# Nanobody mutations at the surface of a RelE family toxin

A phenylalanine near the start of the target chain lies in a loop beside a helical surface rich in lysine and arginine. The target is a type II toxin-antitoxin system RelE family toxin from Corynebacterium, and the binder is a nanobody. All structures and outcomes here are computed, and no affinity has been measured.

Target sequence: MKFTKQATKELRKIRQGNPDIFRKIRESIKDLAENPFPNGYKKLKGEDDAYRIRVGSYRVLYTVKDAELLIEVFRVGPRGDVYKHITQ

Starting binder: QVQLVESGGGLVQAGGSLRLSCAASGYTSGILQVGWFRQAPGKEREGVAAMHLEFEITLYADSVKGRFTISRDKGKNTVYLQMDSLKPEDTATYYCAAIMESDRTDDFGQWGQGTQVTVSS

Structure prediction before any mutation:
């Protein structure tokens, strides 16, 4: 599993602003490595192999690659923010 | 700019343990994530374990979970892979790799030369 630089910046902001939700997000991301399709996951429209999970009012957006079971977390943030800039 | 050097590989009997080290030198302040990968002859390279250094989020391939542990020494720019309960199928060349803040992509772009791990039955 890897993180984009944007996801890293978003995680820093969340950790600084809300450490409790950050800890929940961190644990949910660790669980994705064991099962990339947990209960409550959803495939995103318009992006191949892109998905999201919910952690409270926050979303974790990630991709899953078939050949390697490779997971990339590319966005983390509140529902309204994560869908603004889904392009790289 | 950054150099990664793996060490600690060798020959070990099944059920044994090894500890791999990935020593970073040069521009080490820009390392965001470190991963361990392995490649056996005739197989594609696969991810084994990874760590996001700032948040200490660690991740393992299912095949090594519970047997391998990634860790770091914050003071030495070194990341470790403790490999316990080794099996013959763990035989491979092991590579460490880094994602750099300065790299244009979000991929592992800096790679070590590899260290051989051989597990005899």

Numbering is sequential along each chain and follows no antibody scheme. All mutations are in the binder. Each variant is built on and compared with the reference, the best design up to that point.

## 1. Q33→F and F55→R

If Q33→F (CDR1) and F55→R (CDR2) are introduced, binding is predicted to weaken greatly. No reliable pose emerges. In the reference, Q33 hydrogen-bonds to the target F3 backbone, and F55 rests among target T8, L11, R12, R15 and F22. Phenylalanine cannot make that side-chain bond, and arginine would bring positive charge to a positive patch, so either could be responsible.

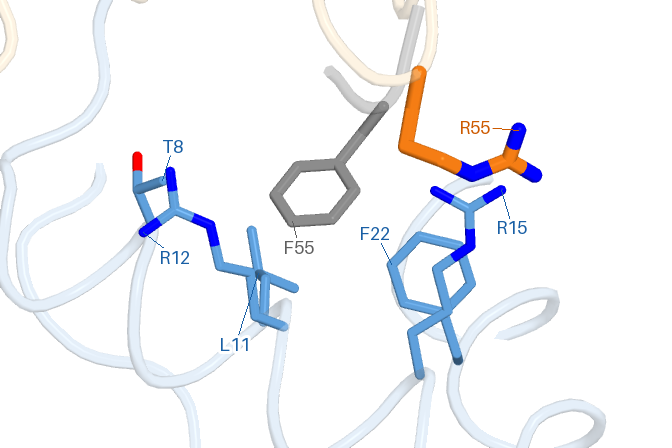
F55→R, laid onto the earlier pose, with the old side chain gray, the new one orange and target T8, L11, R12, R15 and F22 blue. Each close-up shows one of several predicted models, with close polar atoms joined by dashes; a bond that most other predictions lack is treated as absent in the text.

## 2. Q33→D and G109→D

The variant with Q33→D and G109→D may well bind less tightly than the reference, by prediction. Q33 lies against target K2 and F3, whereas the shorter aspartate only grazes M1 and loses the bond to the F3 backbone. Position 109 in CDR3 makes no stable contact either way, which points toward position 33 without isolating it.

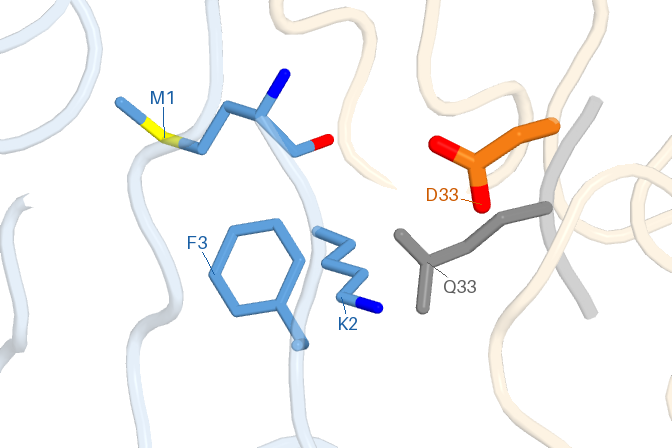
Q33→D with target M1, K2 and F3.

## 3. L32→V, A50→I and D106→E

On this prediction, L32→V, A50→I and D106→E together would make binding weaker. Valine gives up the CDR1 contact with target K5, and I50 in CDR2 only brushes target L69. In CDR3, D106 fits against target T4 and bonds to both the backbone and the charged tip of K5. The longer glutamate instead lies on target K2, near the like-charged E72.

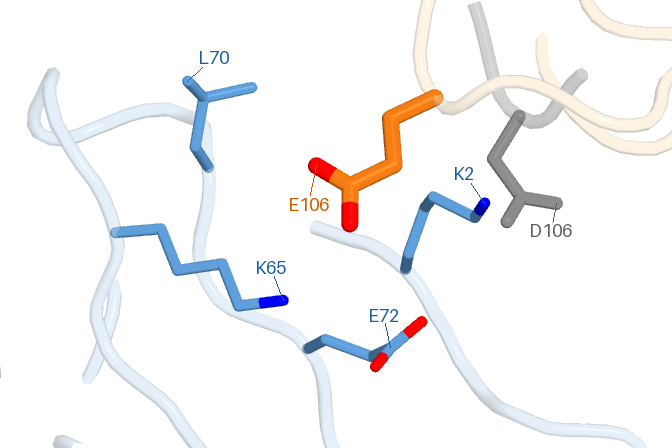
D106→E, with the old binder laid onto the new pose, beside target K2, K65, L70 and E72.

## 4. H52→N, E54→D and D106→G

Introducing H52→N, E54→D and D106→G is expected to lower binding. The complex cannot be placed with confidence. In the reference CDR2, H52 touches target F3 and hydrogen-bonds to T8, while E54 forms a salt bridge with target R12. All three replacements are smaller and may fall short of their partners.

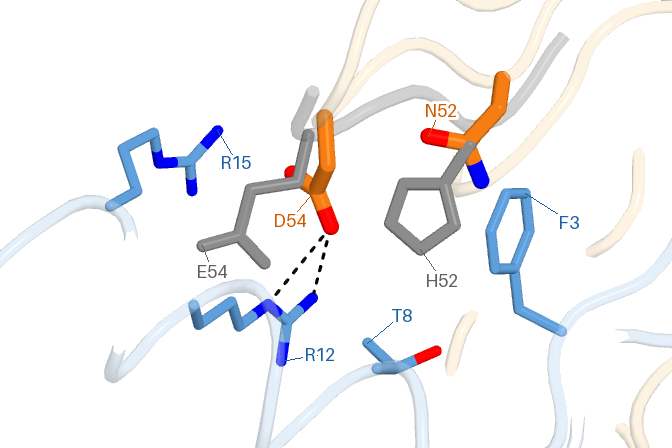
E54→D and H52→N with target F3, T8, R12 and R15.

## 5. D106→S

If D106→S is introduced, modelled binding weakens. Serine trades the contacts with target T4 and K5 for a backbone hydrogen bond to K2, and binder L32 and T105 also lose their hold on K5. The aspartate therefore appears to help seat CDR3 on this stretch of the target.

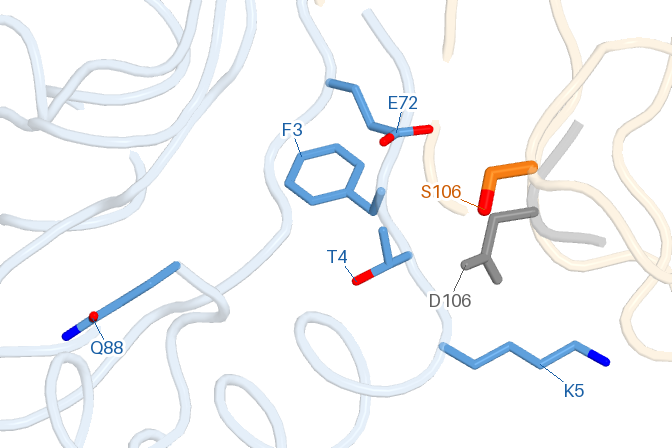
D106→S with target F3, T4, K5, E72 and Q88.

## 6. L32→P

Taken alone, L32→P is predicted to bind less tightly than the reference. The contact with target K5 disappears and the pose shifts, breaking the hydrogen bonds from binder Q33 to target F3 and from binder H52 to target T8. Leucine probably suits the hydrocarbon stem of the lysine, and proline may also distort CDR1.

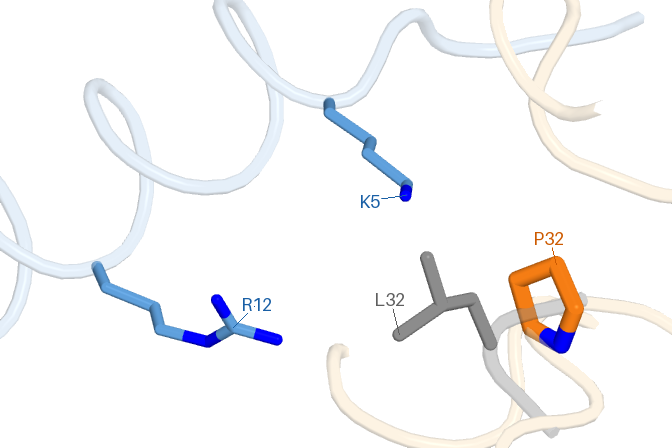
L32→P with target K5 and R12.

## 7. L59→Y, D103→L and G109→D

On this prediction, L59→Y, D103→L and G109→D would make binding stronger. In CDR2, tyrosine keeps leucine's contacts with target M1 and A33 and reaches L69, which binder F37 and A50 now meet too. Position 103 retains its backbone bond to target K5, and 109 stays clear. Broader hydrophobic packing is a plausible cause, though no mutation is isolated. All three enter the reference.

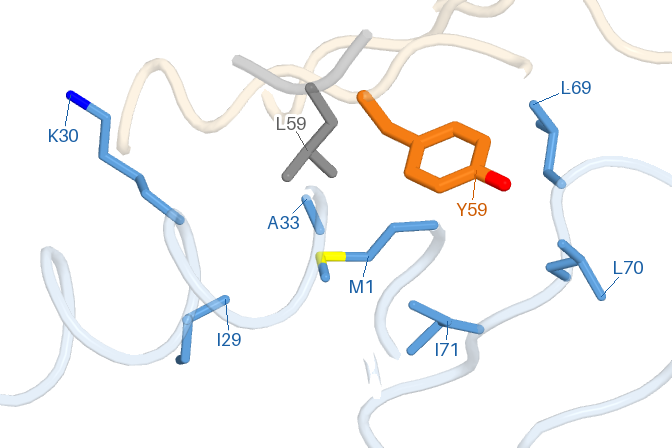
L59→Y with target M1, I29, K30, A33, L69, L70 and I71.

## 8. D106→G

Introducing D106→G is expected to lower binding sharply. Glycine keeps none of the aspartate's contacts with target T4 and K5, and binder L32 and M100 also release K5. As with serine, the effect spreads beyond the mutated position, suggesting that D106 organizes its surroundings.

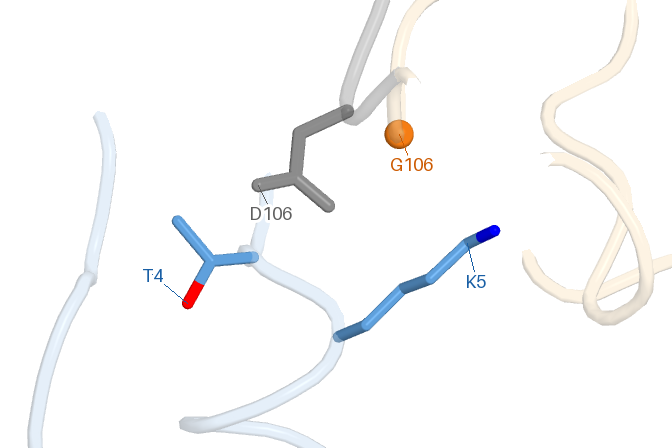
D106→G with target T4 and K5.

## 9. Y59→L, I99→V and T105→S

If Y59→L, I99→V and T105→S are introduced, binding is predicted to weaken. Leucine still touches target M1, A33 and L69, but binder F37 and A50 withdraw from L69. In CDR3, the shorter V99 leaves target K2, while S105 preserves the backbone bond to K5. Either loss of packing could account for the result.

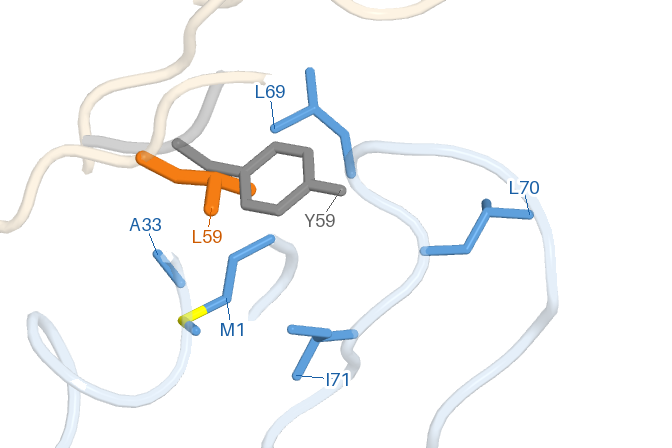
Y59→L with target M1, A33, L69, L70 and I71.

## 10. T58→H and L103→Y

The variant with T58→H and L103→Y may well bind more tightly than the reference, according to the model. Position 58 in CDR2 still only skims target A33, and 103 keeps its backbone bond to target K5. Binder E56 regains a backbone bond to target R26, but the mutated residues' own contacts do not explain the gain. Both mutations are carried forward.

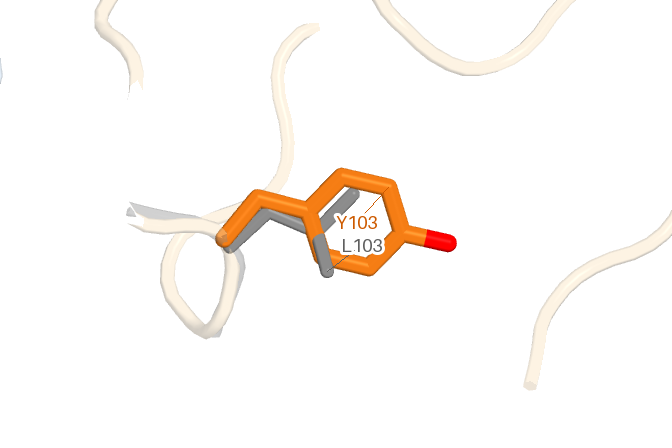
L103→Y, with no target residue close enough to be drawn.

## 11. T105→S

On this prediction, T105→S would make binding about the same. Both residues bond to target K5 through their backbone, so the threonine methyl group seems dispensable. The reference keeps T105.

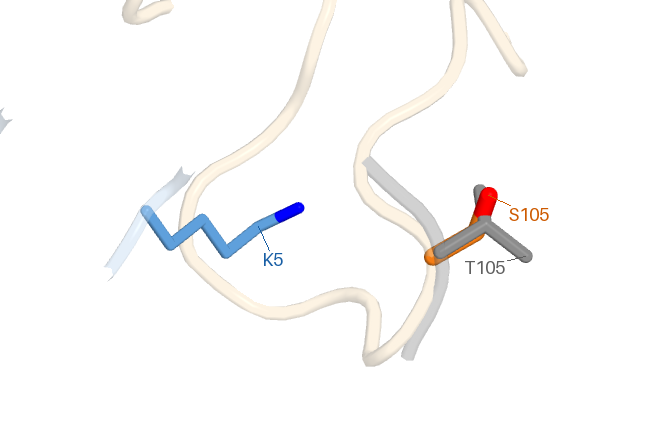
T105→S with target K5.

## 12. Y59→L

Introducing Y59→L alone is expected to lower binding substantially. Leucine retains target M1 and A33 but here misses L69, and binder F108 separates from target K2. This isolates the value of the tyrosine, whose larger ring probably fills this hydrophobic patch more completely.

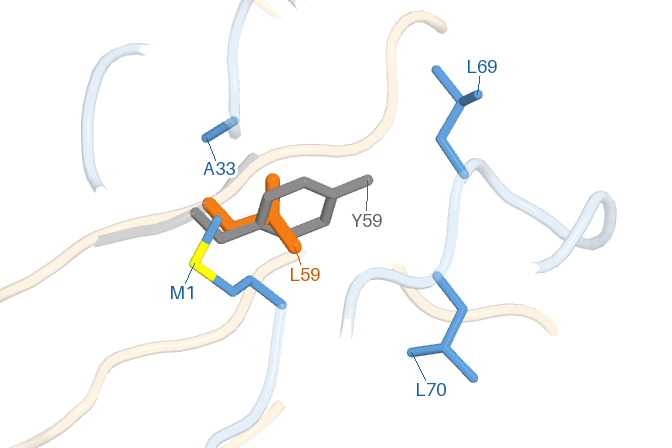
Y59→L with target M1, A33, L69 and L70.

## 13. H52→N and Y59→L

If H52→N and Y59→L are introduced, predicted binding weakens greatly. Asparagine stays against target F3 but loses the hydrogen bond to T8. Leucine reaches target L69 this time, so touching that residue is apparently not enough. Because Y59→L is costly by itself, the share due to H52→N is unclear.

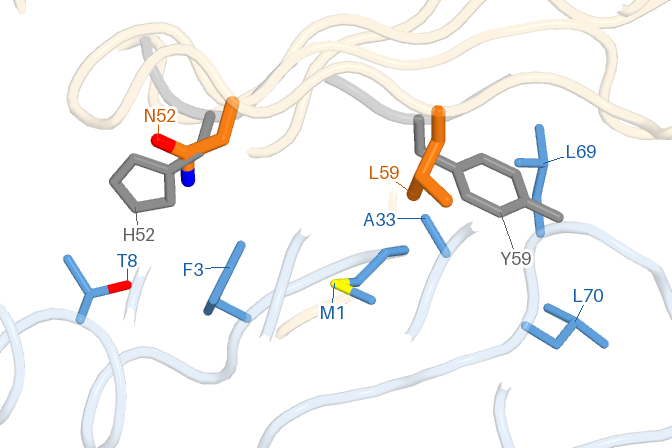
Y59→L and H52→N with target M1, F3, T8, A33, L69 and L70.

## 14. E54→G, E56→Q and I57→V

The variant with E54→G, E56→Q and I57→V, all in CDR2, is predicted to bind far less tightly than the reference. Glycine replaces salt bridges to target R12 and R15 with a backbone bond to R15. Q56 loses the backbone bond to target R26, and V57 no longer reaches target I29. Removing negative charge from a basic surface is a likely contributor.

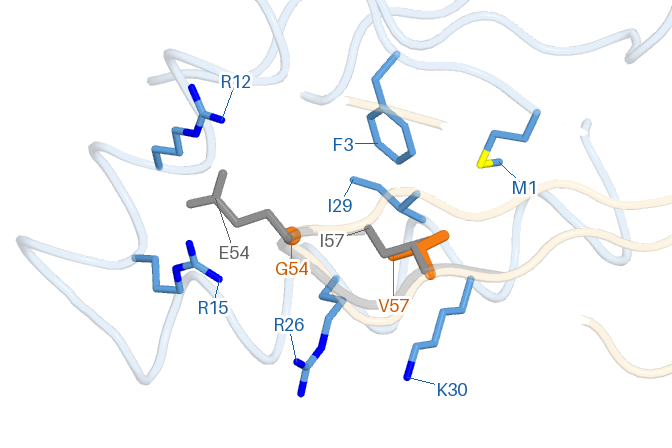
I57→V and E54→G with target M1, F3, R12, R15, R26, I29 and K30.

## 15. H52→L, Y103→N and D106→G

On this prediction, H52→L, Y103→N and D106→G would make binding much weaker. No dependable pose is available to inspect. Leucine cannot supply the histidine's hydrogen bond to target T8, and the other mutations alter the segment holding target K5. D106→G, already damaging alone, may be sufficient.

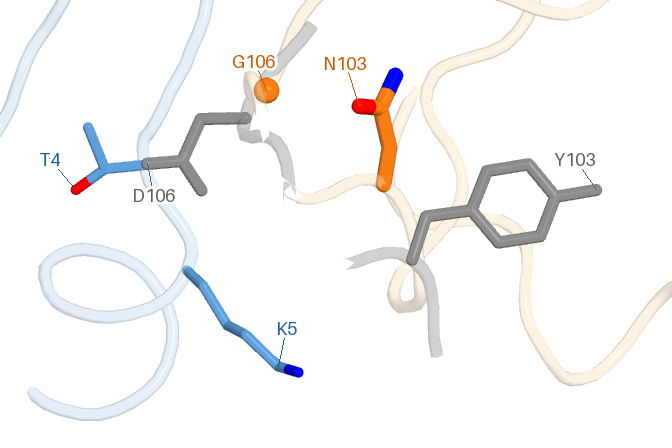
D106→G and Y103→N with target T4 and K5.

## 16. R104→P

Introducing R104→P is expected to raise binding. Both residues make only marginal contact with target K5, and binder D106 even loses its salt bridge to that lysine, so the contacts offer no explanation. Proline may stiffen CDR3, or removing a positive charge near K5 may help. P104 joins the reference.

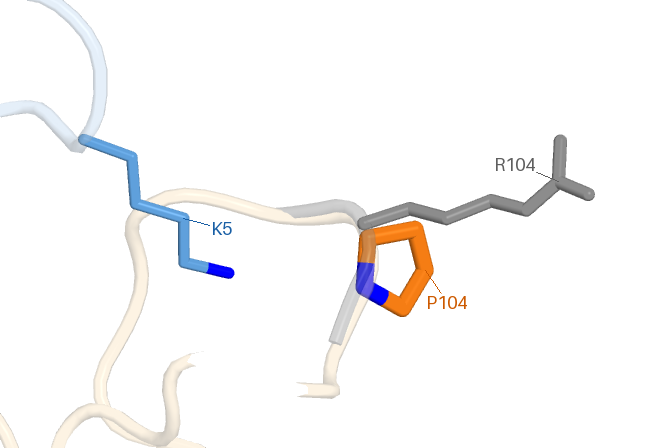
R104→P with target K5.

## 17. H52→N, Y103→N and D106→G

If H52→N, Y103→N and D106→G are introduced, modelled binding falls steeply. N52 lacks the bond to target T8, N103 leaves target K5, and G106 abandons target T4 and K5. Binder L32 and Q33 also lose contacts, consistent with a general loosening around the target's N-terminal segment.

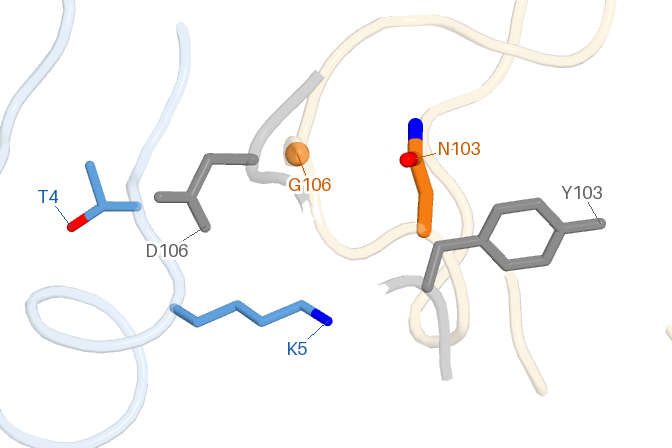
D106→G and Y103→N beside target T4 and K5.

## 18. I57→V, Y59→L and P104→S

The variant with I57→V, Y59→L and P104→S is expected to bind far less tightly than the reference. V57 exchanges target I29 for K30, L59 misses target L69, and S104 has no stable contact. The salt bridge from binder D106 to target K5 returns without rescuing the variant. Y59→L alone could explain much of the loss.

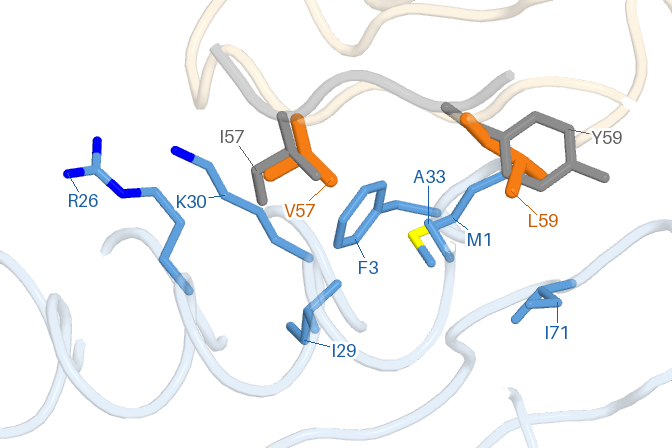
I57→V and Y59→L with target M1, F3, R26, I29, K30, A33 and I71.

## The resulting design

The best design is variant 16, which differs from the start by T58→H, L59→Y, D103→Y, R104→P and G109→D. It has a confidently modelled interface and is predicted to bind far better than the starting nanobody.

Final binder: QVQLVESGGGLVQAGGSLRLSCAASGYTSGILQVGWFRQAPGKEREGVAAMHLEFEIHYYADSVKGRFTISRDKGKNTVYLQMDSLKPEDTATYYCAAIMESYPTDDFDQWGQGTQVTVSS

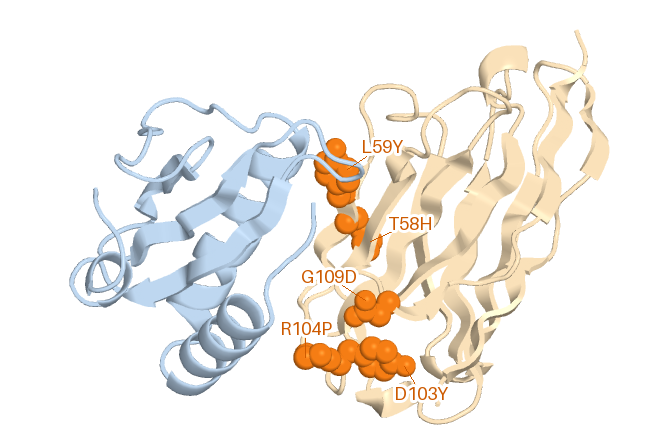
The final complex, with the target pale blue, the binder pale orange and side chains that differ from the start as orange spheres.

## What the predictions favor

Single mutations support tyrosine at binder position 59 across target M1, A33 and L69, aspartate at 106 against target T4 and K5, leucine at 32 on target K5, and proline over arginine at 104. The aspartate's fit seems to matter more than its salt bridge. Binder positions 100, 103 and 105 hold target K5 through their backbones, and 105 tolerates serine.

Evidence for the remaining positions comes from combined mutations. It favors hydrogen-bonding Q33 and H52 at target F3 and T8, acidic E54 facing target R12 and R15, aromatic F55 between target L11 and F22, and hydrophobic I57 against target F3 and I29. The predictions argue against shortening these side chains, replacing D106, placing proline at 32 or bringing positive charge toward the target's basic helices.